# Mutating a minibinder against an AraC effector-binding domain

The starting design was a helical minibinder of 77 residues that lay with its second and third helices against the target, an AraC effector-binding domain-containing protein.

Target: MKLYEIDSVRTNNFSKDVGEKIGQLWSQVMSQVQNDDTVIYGIYHDYENDYHGDYTLTIASEQKTVKRLLDIPSQKYELFPVDTTSEIGVIEAWQKVWSLEEESKIERTYQYDFEKYDLDGTVTLYIGIQ

Starting binder: SVPEKLQELIDVFDEIIAASPAPRLIKIMKTHLVGEFLKPAAYLKKEYGPENSEEVKEMEENVLEGMISVLRDFKNQ

Helix 2 supplied most of the interface, running from the target's D36 loop past W26 and Y44 to W98 and F14. Helix 3 rested along the target helix bearing G19, G23 and S27. All structures and outcomes here were computed rather than measured, and real binding may differ.

## V63L

V63, on binder helix 3, only grazed the target's V18 and G19. Mutating it to leucine was predicted to be affinity-neutral. The longer side chain settled against target V18, apparently adding too little to matter, and the starting design remained the current lead.

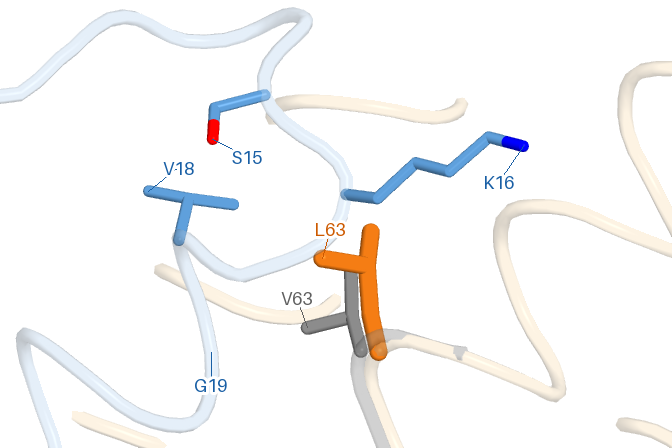
V63L beside target V18 and G19, with the old side chain gray, the new one orange and target residues blue. Each close-up shows one of several predicted models, with close polar atoms joined by dashes; a bond that most other predictions lack is treated as absent in the text.

## I28V

The binder's I28, on helix 2, sat against target W26, I40 and Y117. Relative to the current lead, valine made the modelled interaction neither stronger nor weaker. It reached the same partners, suggesting that isoleucine's extra carbon was dispensable.

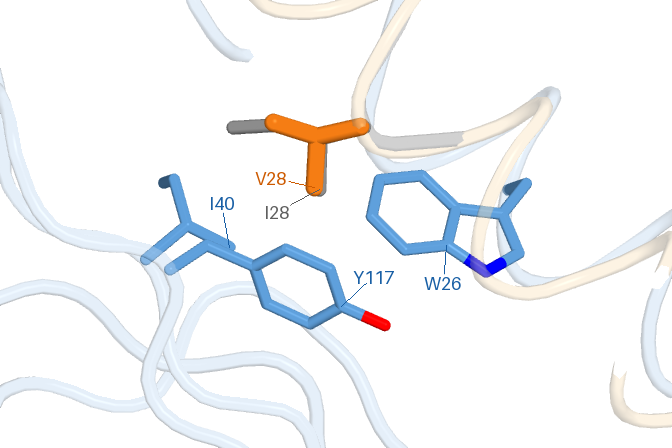
I28V among target W26, I40 and Y117.

## K39M

Further along helix 2, K39 hydrogen-bonded to target Y44 and lay across I91, W94 and W98. The methionine mutant showed no change in predicted affinity. It lost the hydrogen bond but kept the hydrophobic contacts, so the lysine's aliphatic stem may have been its useful part.

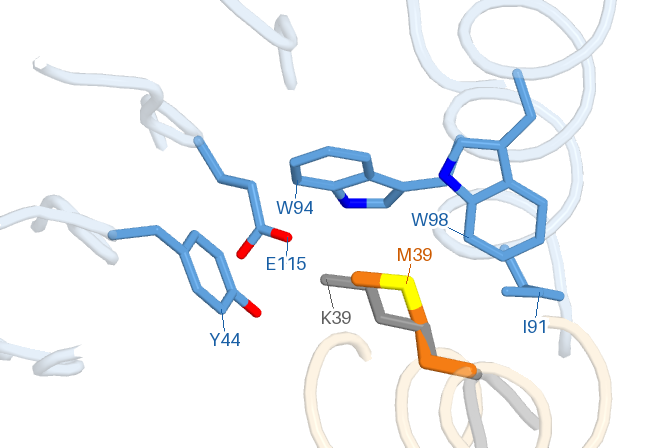
K39M with target Y44, I91, W94 and W98.

## H32E

In the middle of helix 2, H32 hydrogen-bonded to target W26 and Y44 and touched L57. Glutamate here was a neutral change for computed affinity. It stayed against target W26 and found a hydrogen bond to Y117, which perhaps offset the lost bonds and the like charge of nearby target E115.

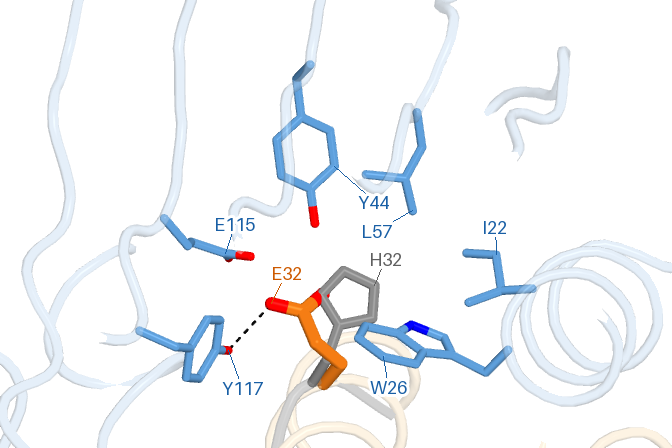
H32E with target W26, Y44, E115 and Y117.

## M59R

M59, on binder helix 3, leaned on the target's loop residue F14. Arginine left the expected binding strength about where it was. It hydrogen-bonded to the backbone of F14 and lay against target K16, seemingly an even trade for the hydrophobic contact.

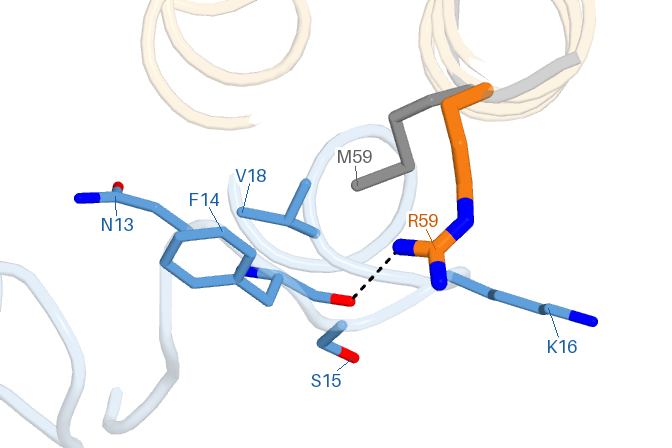
M59R near target F14 and K16.

## L25I

Near the start of helix 2, L25 nestled among target M30, V33 and I40. The binder carrying isoleucine showed no shift in predicted affinity. It exchanged target M30 for W26 and V29 while keeping the rest, so this hydrophobic patch seemed to accept either shape.

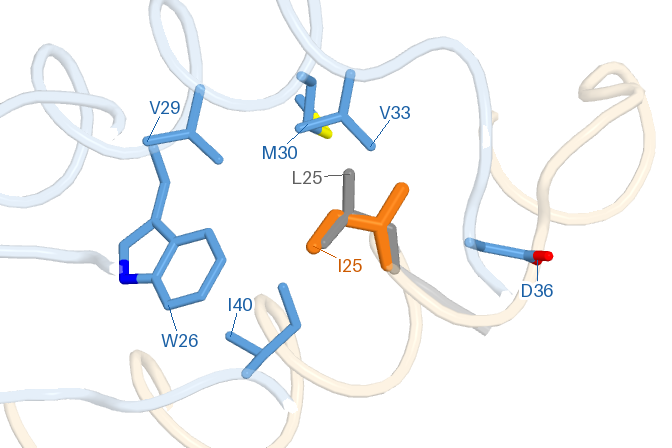
L25I among target W26, V29, M30, V33 and I40.

## R24M

The binder's R24, also early in helix 2, hydrogen-bonded to the target backbone at D36, T38, Y117 and D118, and touched L119. Methionine was predicted to be affinity-neutral. Only the packing and main-chain hydrogen bond with target D36 survived. The contacts did not explain why losing so much cost so little.

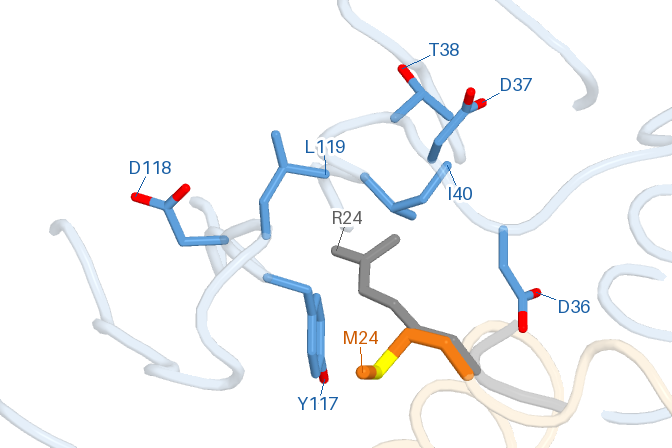
R24M with target D36, T38, Y117, D118 and L119.

## Y43F

Late in helix 2, Y43 contacted target N13, F14, Y51 and W98, and hydrogen-bonded to that tryptophan. Phenylalanine neither strengthened nor weakened the modelled interaction. The ring kept its neighbours without the hydrogen bond, implying that the hydroxyl contributed little.

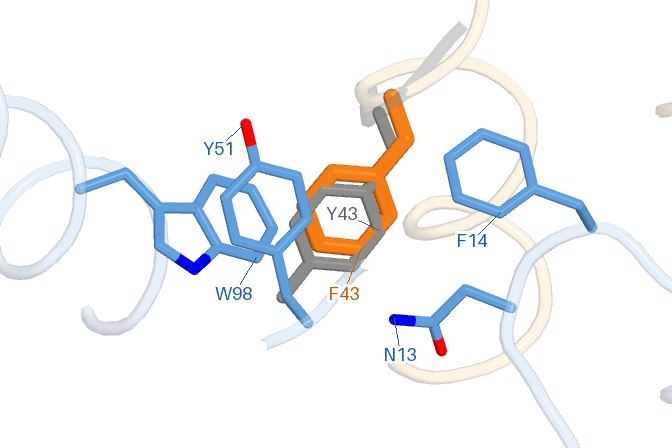
Y43F among target N13, F14, Y51 and W98.

## K46E

A turn further on, the binder's K46 rested on target Y51 and formed a salt bridge with E102. The glutamate mutant showed essentially unchanged computed affinity. Both interactions disappeared and an acid now faced E102, a repulsion that solvent may have screened.

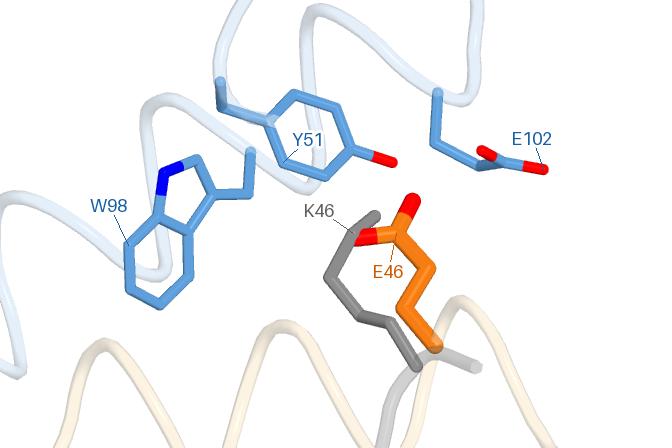
K46E near target Y51 and E102.

## T31Y

T31, on binder helix 2, touched target Y117. Tyrosine was an affinity-neutral replacement in the prediction. It left Y117 to lie against target T84 and hydrogen-bond to its backbone, probably a comparable interaction. None of the mutations so far was carried forward.

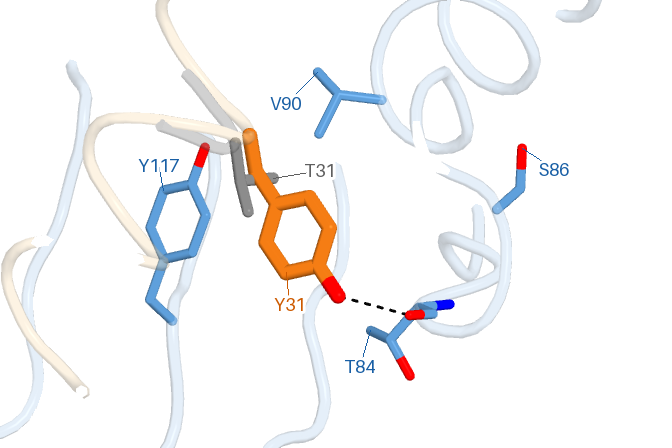
T31Y with target T84 and Y117.

## A22H

A22, in the binder loop before helix 2, just brushed target D36. Relative to the current lead, histidine made the predicted interaction stronger. It only skimmed target Q34 and D36, although the binder's L25 now also reached D36. The loop may have seated better, but these contacts offered little explanation. This mutant became the current lead.

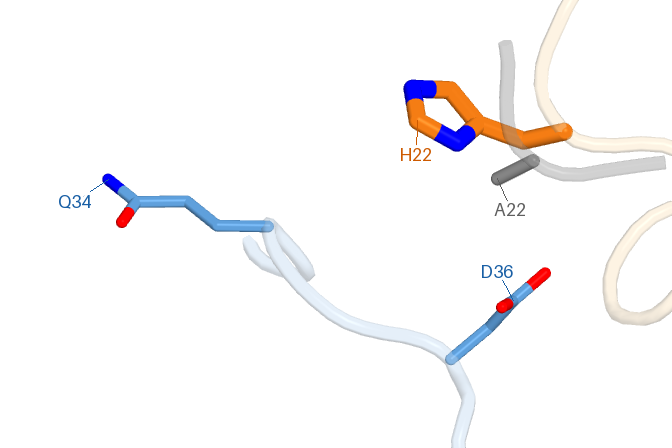
A22H beside target Q34 and D36.

## I26A

In the first turn of helix 2, I26 lay against target M30. The binder carrying alanine showed a gain in predicted affinity. Alanine hardly reached M30, and binder H22 closed onto target D36. Meanwhile, binder M29 lost contact with M30, and binder K39 lost a salt bridge to target E115. Removing a bulky, β-branched side chain may have let this end of the helix settle. The mutation joined A22H in the current lead.

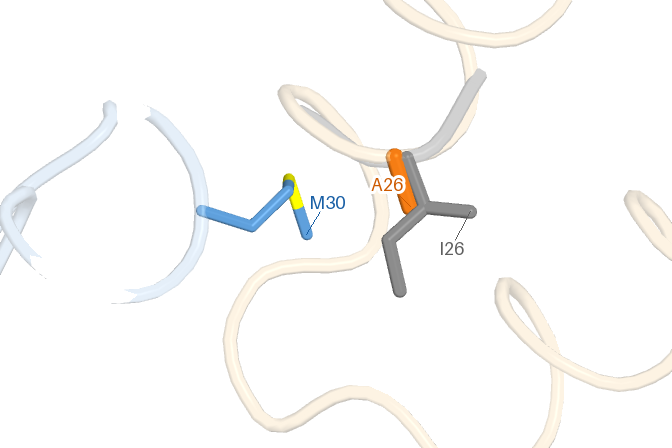
I26A next to target M30.

## A42V

A42, on binder helix 2, sat against target W98. Valine was computed to be affinity-neutral and was not kept. It met the same tryptophan and nothing new, so the added bulk apparently had little to offer.

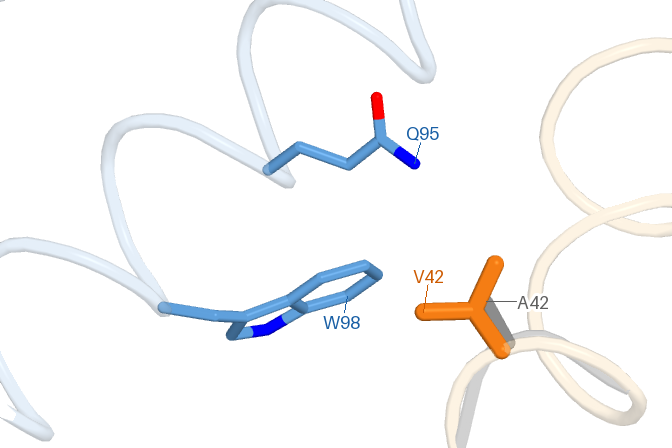
A42V with target Q95 and W98.

## H32Y

The binder's H32 still hydrogen-bonded to target W26 and Y44 and touched L57. Tyrosine made the modelled interaction weaker than the current lead's. It contacted target I22, W26, Y44, L57, E115 and Y117, keeping the bond to Y44 but losing that to W26. Glutamate had shed that bond without penalty in the starting design, so crowding by the larger ring seemed the likelier cause. Histidine stayed.

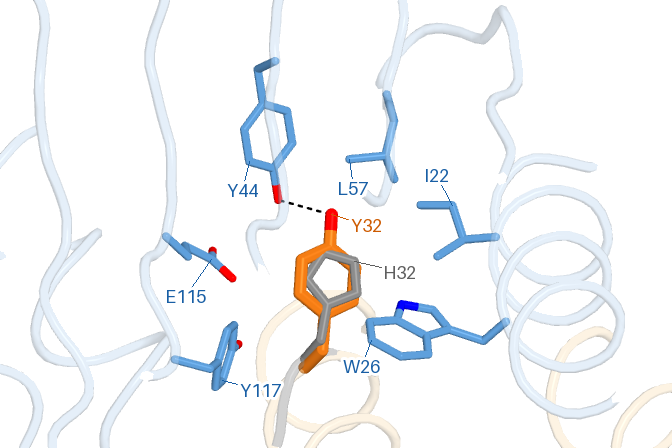
H32Y among target I22, W26, Y44, L57, E115 and Y117.

## A26V

The current lead's A26 made only glancing contact with target M30. The valine mutant showed a loss of predicted affinity and was dropped. Valine pressed against M30, as isoleucine had. Both are β-branched and less suited to a helix than alanine, so either bulk or helix preference could have been responsible.

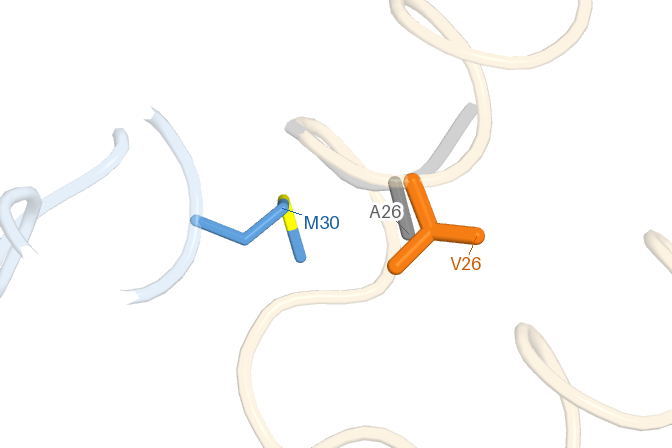
A26V next to target M30.

## P40I

P40 sat within binder helix 2, touching target V18. Isoleucine was predicted to enhance affinity by a large margin, and was kept. It contacted target N13 as well as V18. On helix 3, binder V63 came against V18, and binder N62 hydrogen-bonded to the backbone of target K16. The binder gave up K30's salt bridge to target E87, L38's contact with target I88 and M59's with target F14.

Proline lacks the amide hydrogen that a helix uses for backbone bonding. Replacing it probably relaxed the main binding helix while adding hydrophobic surface, though this mutant could not separate those effects.

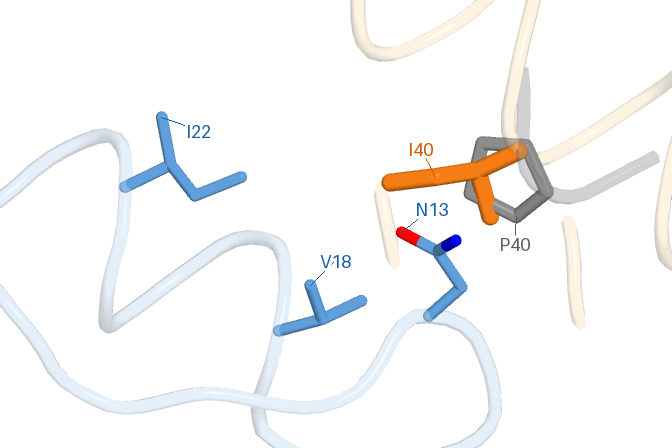
P40I with target N13, V18 and I22.

## The design with A22H, I26A and P40I

The best design combined these three mutations. It was predicted to bind far better than the start, with a confidently modelled interface.

Final binder: SVPEKLQELIDVFDEIIAASPHPRLAKIMKTHLVGEFLKIAAYLKKEYGPENSEEVKEMEENVLEGMISVLRDFKNQ

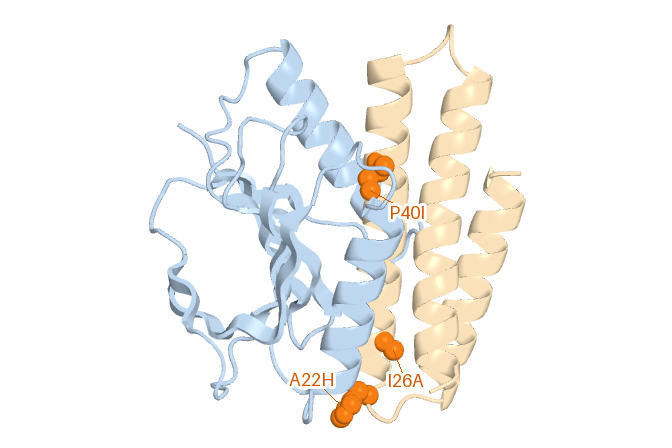
The final complex, with the target pale blue, the binder pale orange and the side chains changed by A22H, I26A and P40I as orange spheres.

## What this target wants

The predictions favored a largely hydrophobic helix 2 face. Binder L25, I28, M29 and L33 covered the area around target W26, while binder K39, A42 and Y43 gathered around target W98. On helix 3, V63, M67, V70 and F74 lined the target helix from V18 to M30.

The preferred binder had isoleucine in place of proline at 40, a small alanine at 26 and histidine at loop position 22. Similar aliphatic side chains served equally at 25, 28, 42 and 63, as did lysine or methionine at 39 and tyrosine or phenylalanine at 43. Polar side-chain interactions at 24, 39, 43 and 46 were individually dispensable. The predictions argued against proline at 40, β-branched bulk at 26 and tyrosine at 32, even though the latter two touched more of the target.